Designing a minibinder against the MmsAB operon regulatory protein

The target is the HTH araC/xylS-type domain of the MmsAB operon regulatory protein from Pseudomonas aeruginosa.

Target sequence: DGLHAYMREHLHARLELERLAAFCNLSKFHFVSRYKAITGRTPIQHFLHLKIEYACQLLDSSDQSVARVGQAVGYDDSYYFSRLFSKVMGLSPSAYRQR

Starting binder sequence: NNMSKEEKEDLVAKIYLYVELVAIDYELRGLEGSDTYKAAKRIKKLAEEGKLDETIREFKEFKKKQ

Co-folded model of the target and the binder:
Amino acid sequence: DGLHAYMREHLHARLELERLAAFCNLSKFHFVSRYKAITGRTPIQHFLHLKIEYACQLLDSSDQSVARVGQAVGYDDSYYFSRLFSKVMGLSPSAYRQR
Amino acid sequence: NNMSKEEKEDLVAKIYLYVELVAIDYELRGLEGSDTYKAAKRIKKLAEEGKLDETIREFKEFKKKQ
Repeated sequence: DGLHAYMREHLHARLELERLAAFCNLSKFHFVSRYKAITGRTPIQHFLHLKIEYACQLLDSSDQSVARVGQAVGYDDSYYFSRLFSKVMGLSPSAYRQR
Repeated sequence: NNMSKEEKEDLVAKIYLYVELVAIDYELRGLEGSDTYKAAKRIKKLAEEGKLDETIREFKEFKKKQ
């Protein structure tokens, strides 16, 4: 739960390996494996999904540009953000908005 | 060699998260053909298979090339 609260508070930032390692150290070595077994995702995958869920909310609730939405979830490079979005959602941010 | 199993498991958990992030980053950049990506994916698989010593050895080689 602390990890998920941390994730939700930091959606605007890129994942920092040092911070994830700190959470992993607190939870022991089996945490990643157990987390995936329970949730279907690694902690990193889950964090990325949360970012994209928030991005979808922004795309649905505002007329912000794709670039601005990407920045809100921690990506200054809109091409990089669009590829991440497509990897998670199966379609581009622009296509998602037009649906 | 001189690490306990628990210490190796802790290290492998950190390695796993690291190489997963590398692999995702390279996928997003379109670099799946790179040696770095292939090495990251191999190390990730070794960790998932519980091959602690192999994972650590491969990761040390991975970091030397960085």

The structures and binding effects described here may be plausible, but all are computed rather than measured.

Trial 1 makes the mutation L28→Y in the first helix of the starting binder, and the result is a poorer predicted binder. Neither version can be placed reliably on the target, so there are no contacts to explain the difference. The starting sequence remains the working design.

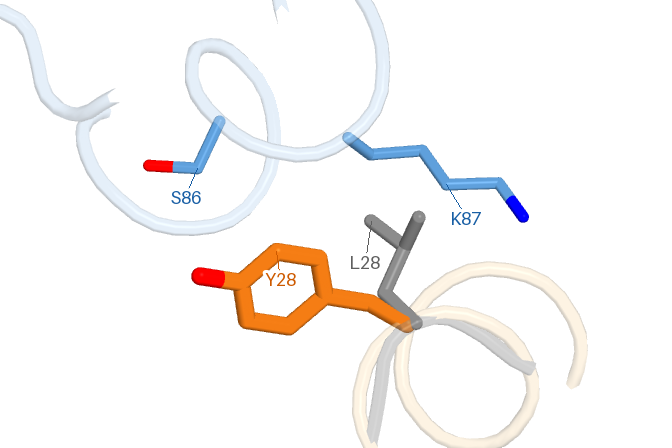
L28→Y near target S86 and K87, with the old binder laid onto the new pose, the old side chain in gray, the new one in orange and target residues in blue. Here and below, any dashes link polar atoms that lie close in one sampled model; the text counts only contacts that most of the models share.

Trial 2 combines E20→D and L28→I, both in the first helix. The predicted effect is strongly positive, and the binder now settles into a defined position. Its D20 rests against target T42 and forms a hydrogen bond with it. Its I28 lies against target Y80, R83 and L84, with a backbone hydrogen bond to R83. A short carboxylate suits a threonine partner, and a branched hydrocarbon suits an aromatic and aliphatic patch, but the two contributions cannot be separated. Both mutations enter the working design.

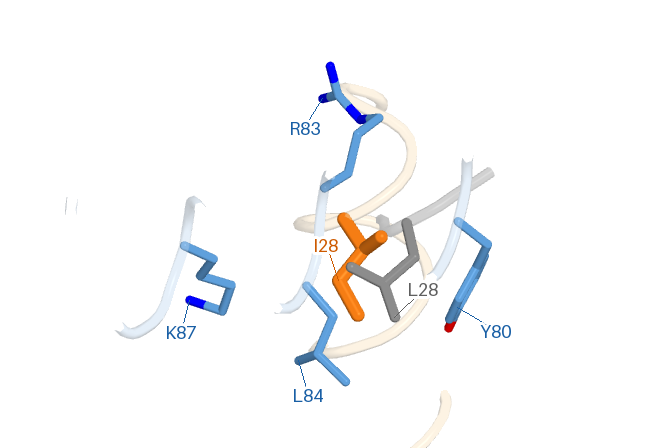
L28→I with target Y80, R83, L84 and K87.

Trial 3, D20→Y, is predicted to destabilize the complex greatly. The aspartate was hydrogen-bonded to target T42, whereas the tyrosine variant has no dependable placement. A large ring probably does not fit where the helix runs so close to the target. D20 stays.

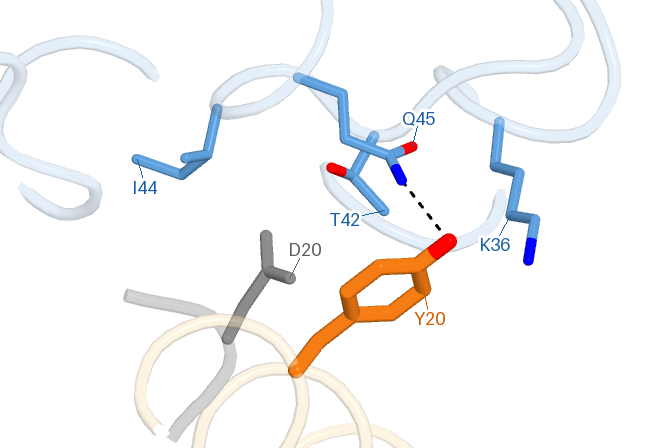
D20→Y with target K36, T42, I44 and Q45.

Trial 4 pairs A13→Y with I28→M and is far inferior by the score. In the working design, A13 sits against target K28 and F29, and I28 covers the patch around target Y80. With both replaced, no clear binding mode emerges. Tyrosine may crowd a tight spot, or flexible methionine may fit less well than isoleucine. Neither is kept.

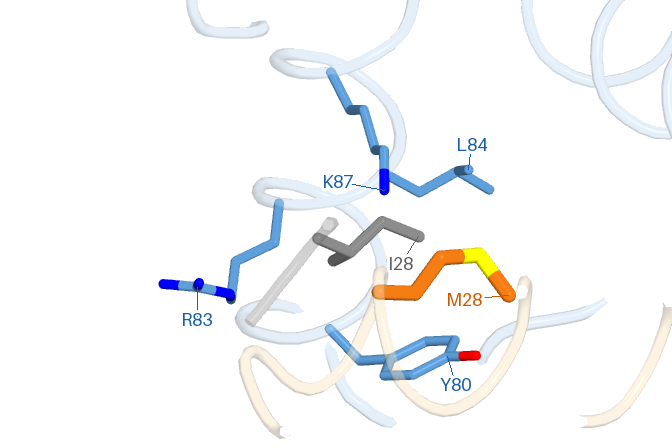
I28→M with target Y80, R83, L84 and K87.

In trial 5, Y16→W is expected to give a weaker binder. Tyrosine touches target V32 and T42, while tryptophan reaches F29, V32 and S33. Some contacts appear elsewhere, but binder D20 no longer nestles against target T42, and the salt bridges from binder E27 to target K87 and from binder E48 to target K36 are lost. The larger ring seems to shift the binder at a net cost, and Y16 stays.

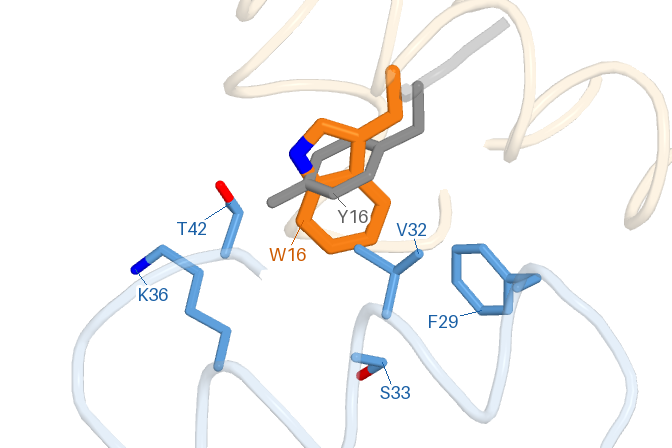
Y16→W with target F29, V32, S33, K36 and T42.

Trial 6 tests D25→V, and the predicted effect is strongly negative. Binder D25 lies against target Y80 and hydrogen-bonds to it; with valine, the binder's position becomes uncertain. A valine side chain cannot make that bond, which is a likely reason. The working design keeps D25.

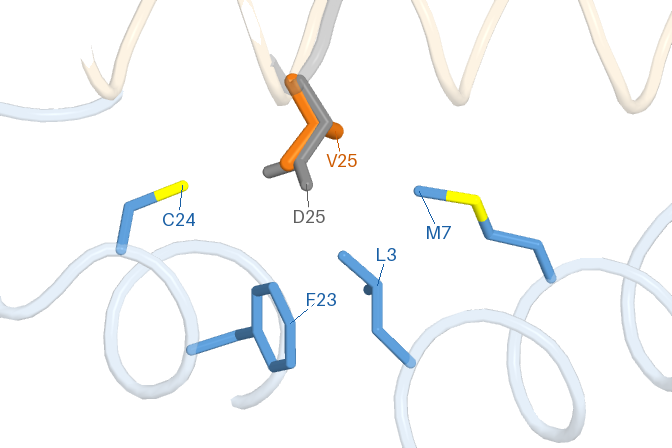
D25→V with target L3, M7, F23 and C24, the old binder laid onto the new pose.

Trial 7, I28→V, is about level by the score. Valine preserves the contacts with target Y80, R83 and L84 and the backbone hydrogen bond, suggesting that a smaller beta-branched side chain is enough here. Distant additions, including a salt bridge from binder E6 to target K28, bring no clear benefit. I28 stays.

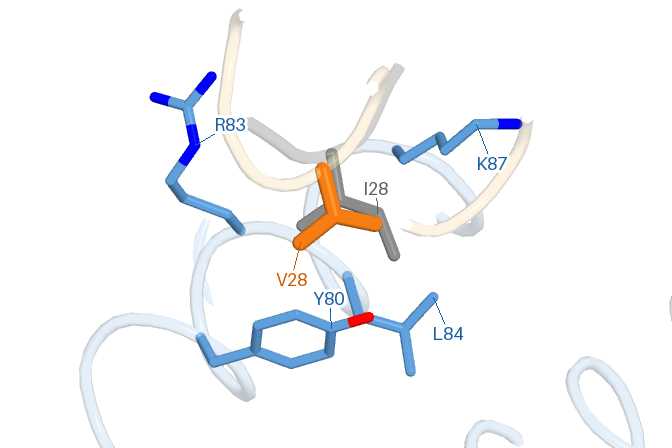
I28→V with target Y80, R83, L84 and K87.

Trial 8 reverses a charge in the first helix with K14→D, which is predicted to stabilize the complex slightly. The lysine had no lasting partner on the target, while the aspartate forms a salt bridge with target K28. Binder E9 and L52 also meet target F29, and binder L17 meets target L17. Replacing a positive charge near a target lysine plausibly helps. D14 joins the working design.

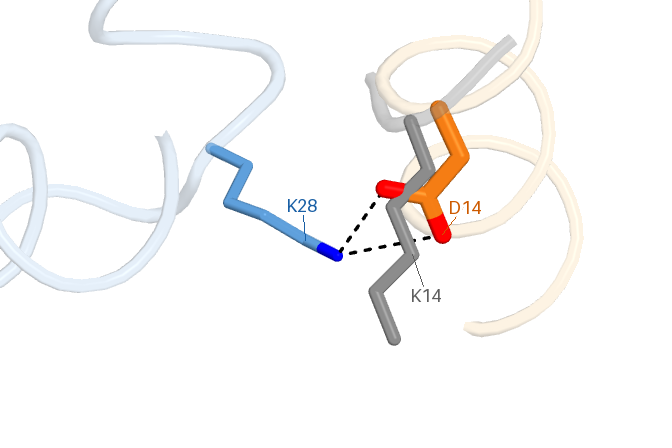
K14→D with target K28.

Trial 9 makes D10→S and Y16→V together, giving a poorer predicted binder. Binder D10 had a salt bridge with target K28, which serine only grazes. Binder Y16 covered target V32 and T42, and valine holds on to neither. Lost charge pairing, lost aromatic surface or both could be responsible, and the pair is dropped.

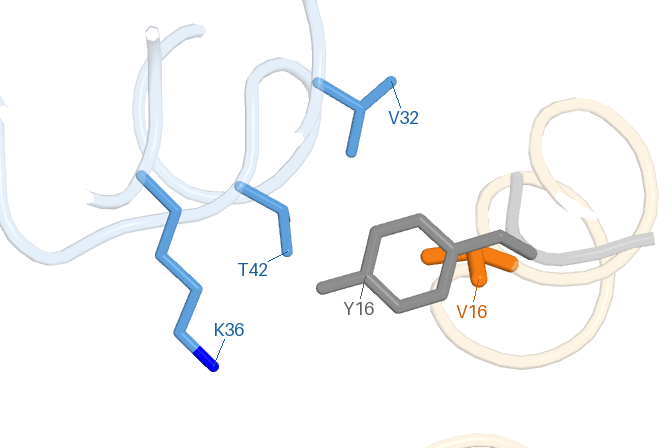
Y16→V with target V32, K36 and T42.

Trial 10 returns to I28→V, now alongside D14, and the predicted effect is again neutral. Valine contacts target Y80, R83 and L84 and retains the backbone hydrogen bond to R83. New hydrogen bonds from binder D20 and R29 yield no net advantage. Isoleucine's extra carbon appears dispensable, though the working design retains it.

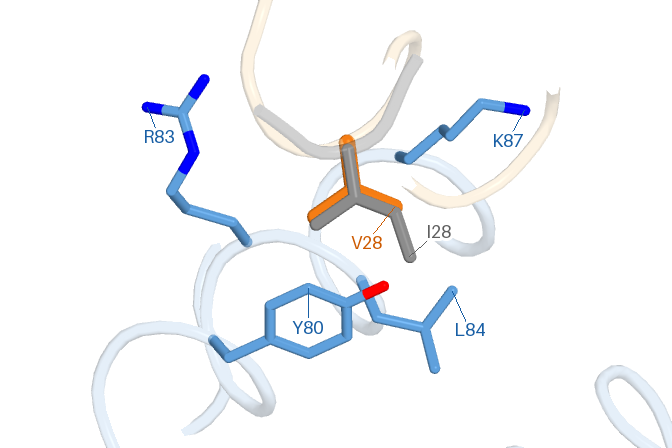
I28→V in the D14 binder, with target Y80, R83, L84 and K87.

Trial 11, E9→M, leaves the predicted stability of the complex about the same. Both side chains, early in the first helix, lean on target F29. Methionine might seem the better partner for an aromatic ring, but binder V12 and L52 lose their contacts with that ring, possibly offsetting any gain. E9 stays.

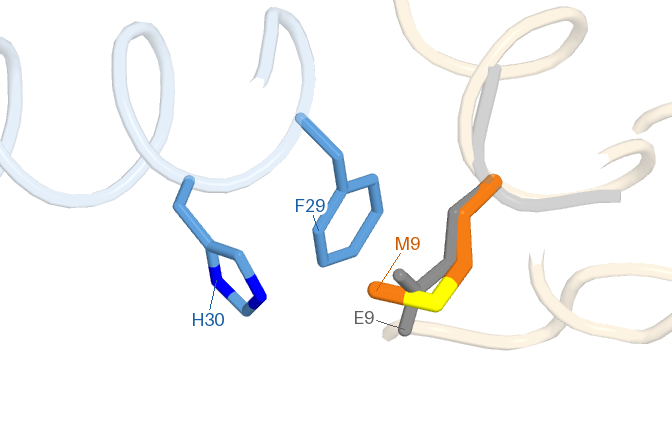
E9→M with target F29 and H30.

Trial 12 tries E9→K, which is expected to bind about as strongly as the working design. Lysine also rests on target F29, although binder V12 loses touch with it. Since acidic, neutral and basic residues fare alike, the contact probably relies on the hydrocarbon stretch they share. The mutation is not adopted.

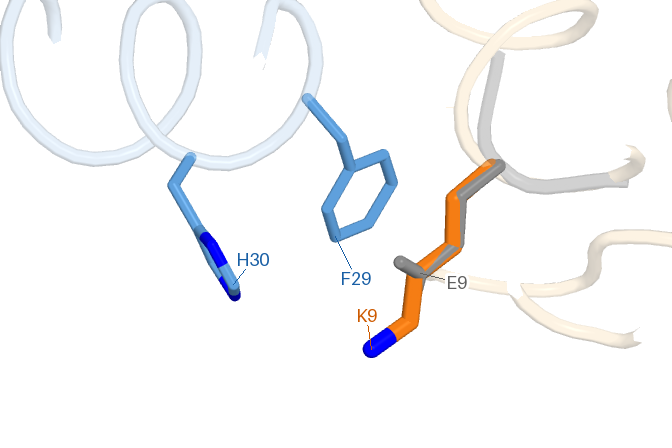
E9→K with target F29 and H30.

In trial 13, D14→Y makes no appreciable difference by the score. Tyrosine gives up the salt bridge with target K28 and lies against target L17 and L26. Binder D10 also loses its bridge to K28 and turns to target L26 and S27. Hydrophobic contact may compensate for charge pairing, or part of the earlier gain may have come simply from removing lysine. D14 stays.

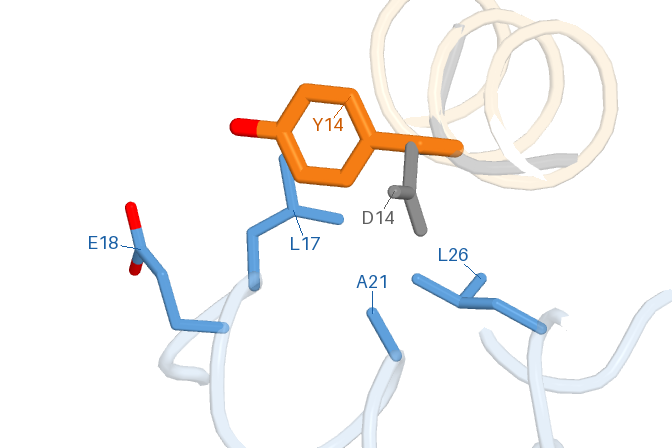
D14→Y with target L17, E18, A21 and L26, the old binder laid onto the new pose.

Trial 14 combines I24→F in the first helix with G50→L in a loop, and is expected to give a much weaker binder. Before the change, I24 contacts target L48 and G50 just brushes target F29; afterward, no reliable arrangement is found. Phenylalanine may be too bulky, or the loop may need the backbone freedom of glycine. Both mutations are discarded.

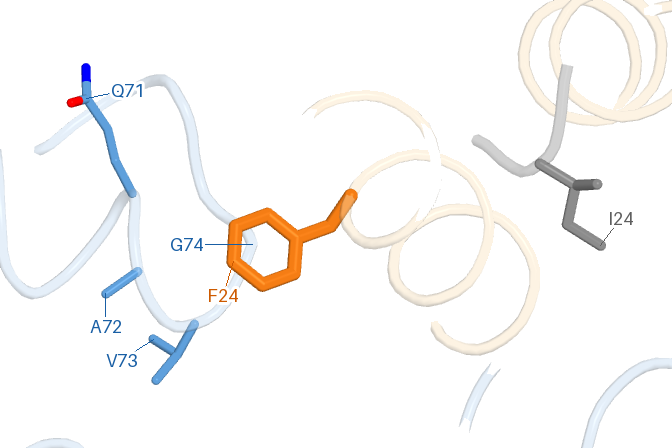
I24→F with target Q71, A72, V73 and G74, the old binder laid onto the new pose.

Trial 15 makes L17→W in the middle of the binder's first helix and is predicted to stabilize the complex greatly. Leucine touched only target L17 and I44. Tryptophan keeps these partners and extends to target L15, E16, L20 and P43, so its broad indole ring apparently fills a largely hydrophobic site that leucine left partly empty. Binder I24 also gains contact with target I44, and binder E32 forms a salt bridge with target K87. W17 enters the working design.

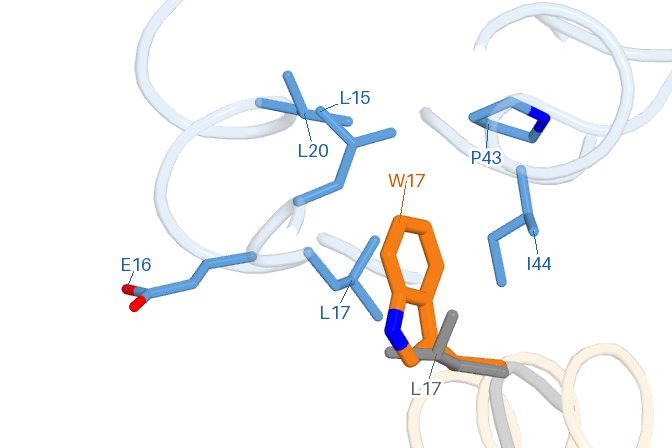
Binder L17→W with target L15, E16, L17, L20, P43 and I44.

Trial 16, D20→Q, is far inferior by the score. Glutamine keeps the hydrogen bond to target T42 and the contacts with T42 and I44. However, binder W17 loses target E16 and L20, and binder I24 loses target I44. The longer, uncharged side chain may disturb the seating of its neighbors. D20 stays.

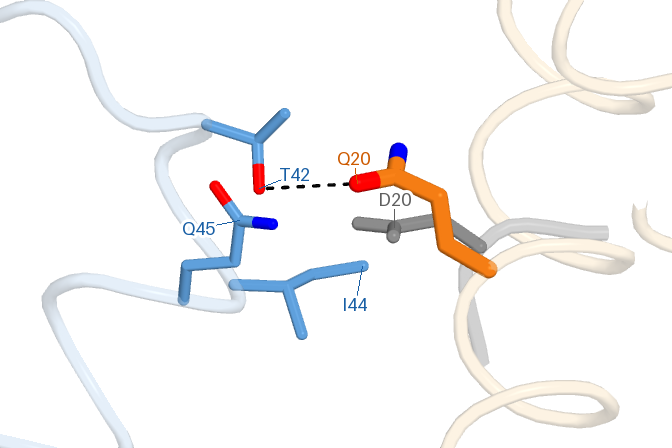
D20→Q with target T42, I44 and Q45.

Trial 17 tests D20→N, and the result is a far poorer predicted binder. Asparagine still touches target T42 but loses the hydrogen bond and the contact with target I44. It is nearly the size of aspartate, so bulk alone cannot explain this position. Taken together, the variants suggest a need for both short reach and a carboxylate, and D20 is retained.

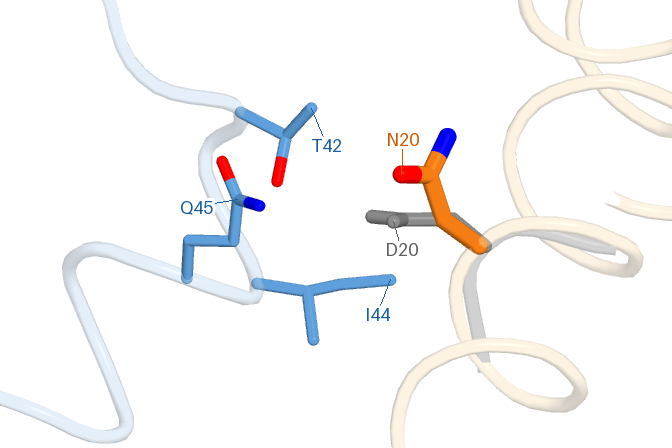
D20→N with target T42, I44 and Q45.

Trial 18 repeats E9→K with W17 present, and the predicted effect is neutral. Lysine takes the place of glutamate against target F29, and no other contact changes. Charge again seems unimportant at this position, and E9 stays.

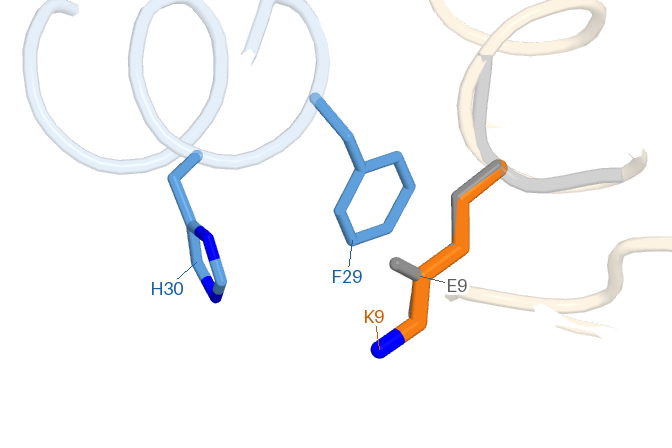
E9→K in the W17 binder, with target F29 and H30.

Trial 19 pairs A13→V with the loop mutation E32→Q and is predicted to destabilize the complex greatly. Valine adds target L17 and V32 to alanine's partners, K28 and F29, but binder W17 loses target E16 and L20. Glutamine gives up the salt bridge to target K87, which binder E27 takes over, and binder I28 loses its backbone hydrogen bond to target R83. Crowding near the tryptophan and loss of the loop charge are both possible causes. Neither mutation is kept.

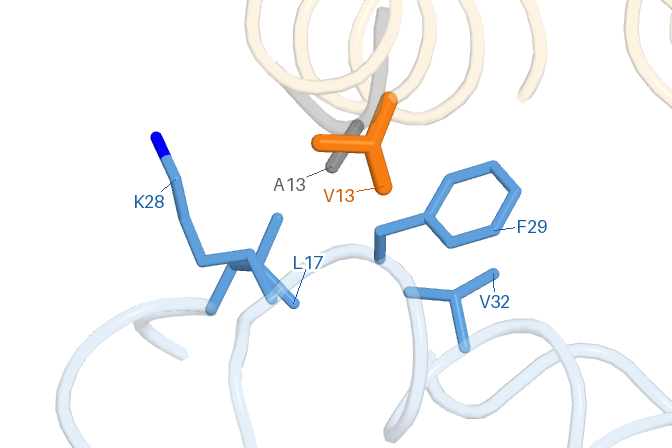
A13→V with target L17, K28, F29 and V32.

The best design overall carries K14→D, L17→W, E20→D and L28→I. It is a far better predicted binder than the starting sequence, and its interface is modelled with confidence.

Final binder sequence: NNMSKEEKEDLVADIYWYVDLVAIDYEIRGLEGSDTYKAAKRIKKLAEEGKLDETIREFKEFKKKQ

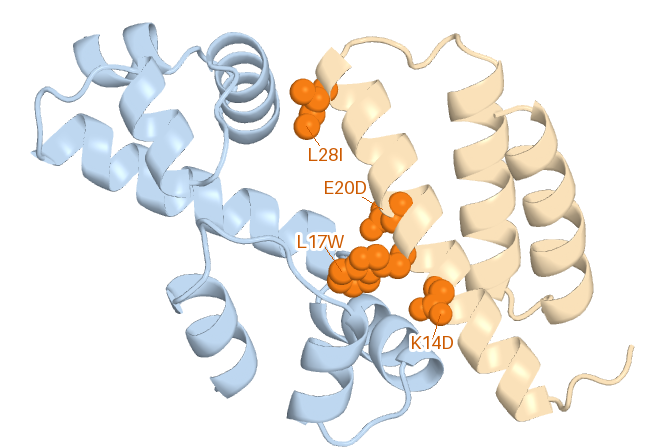
The final complex, with the target in pale blue, the binder in pale orange and the side chains that differ from the start as orange spheres.

Against this target, the predictions favor a binder whose first helix carries most of the interface, running from target K28 and F29, past T42 and I44, to Y80 and L84. The clearest preferences are for tryptophan at binder position 17, spread over the site around target L17, L20, P43 and I44, and for aspartates at positions 20 and 25, hydrogen-bonded to target T42 and Y80 respectively. Position 28 does well with a beta-branched hydrophobic residue, either isoleucine or valine, and position 16 prefers tyrosine to tryptophan. At position 14, aspartate is slightly better than lysine and about equal to tyrosine, while position 9 accepts long side chains regardless of charge.

The predictions argue against replacing binder D20 with an amide or tyrosine, and against valine at position 25. More tentatively, because the evidence comes from paired mutations, they favor keeping binder A13 and G50 small, I24 aliphatic, and D10 and E32 acidic opposite target K28 and K87. Added bulk is favored where there appears to be room for it, and is best avoided where its new contacts come at the expense of those around binder W17 and D20.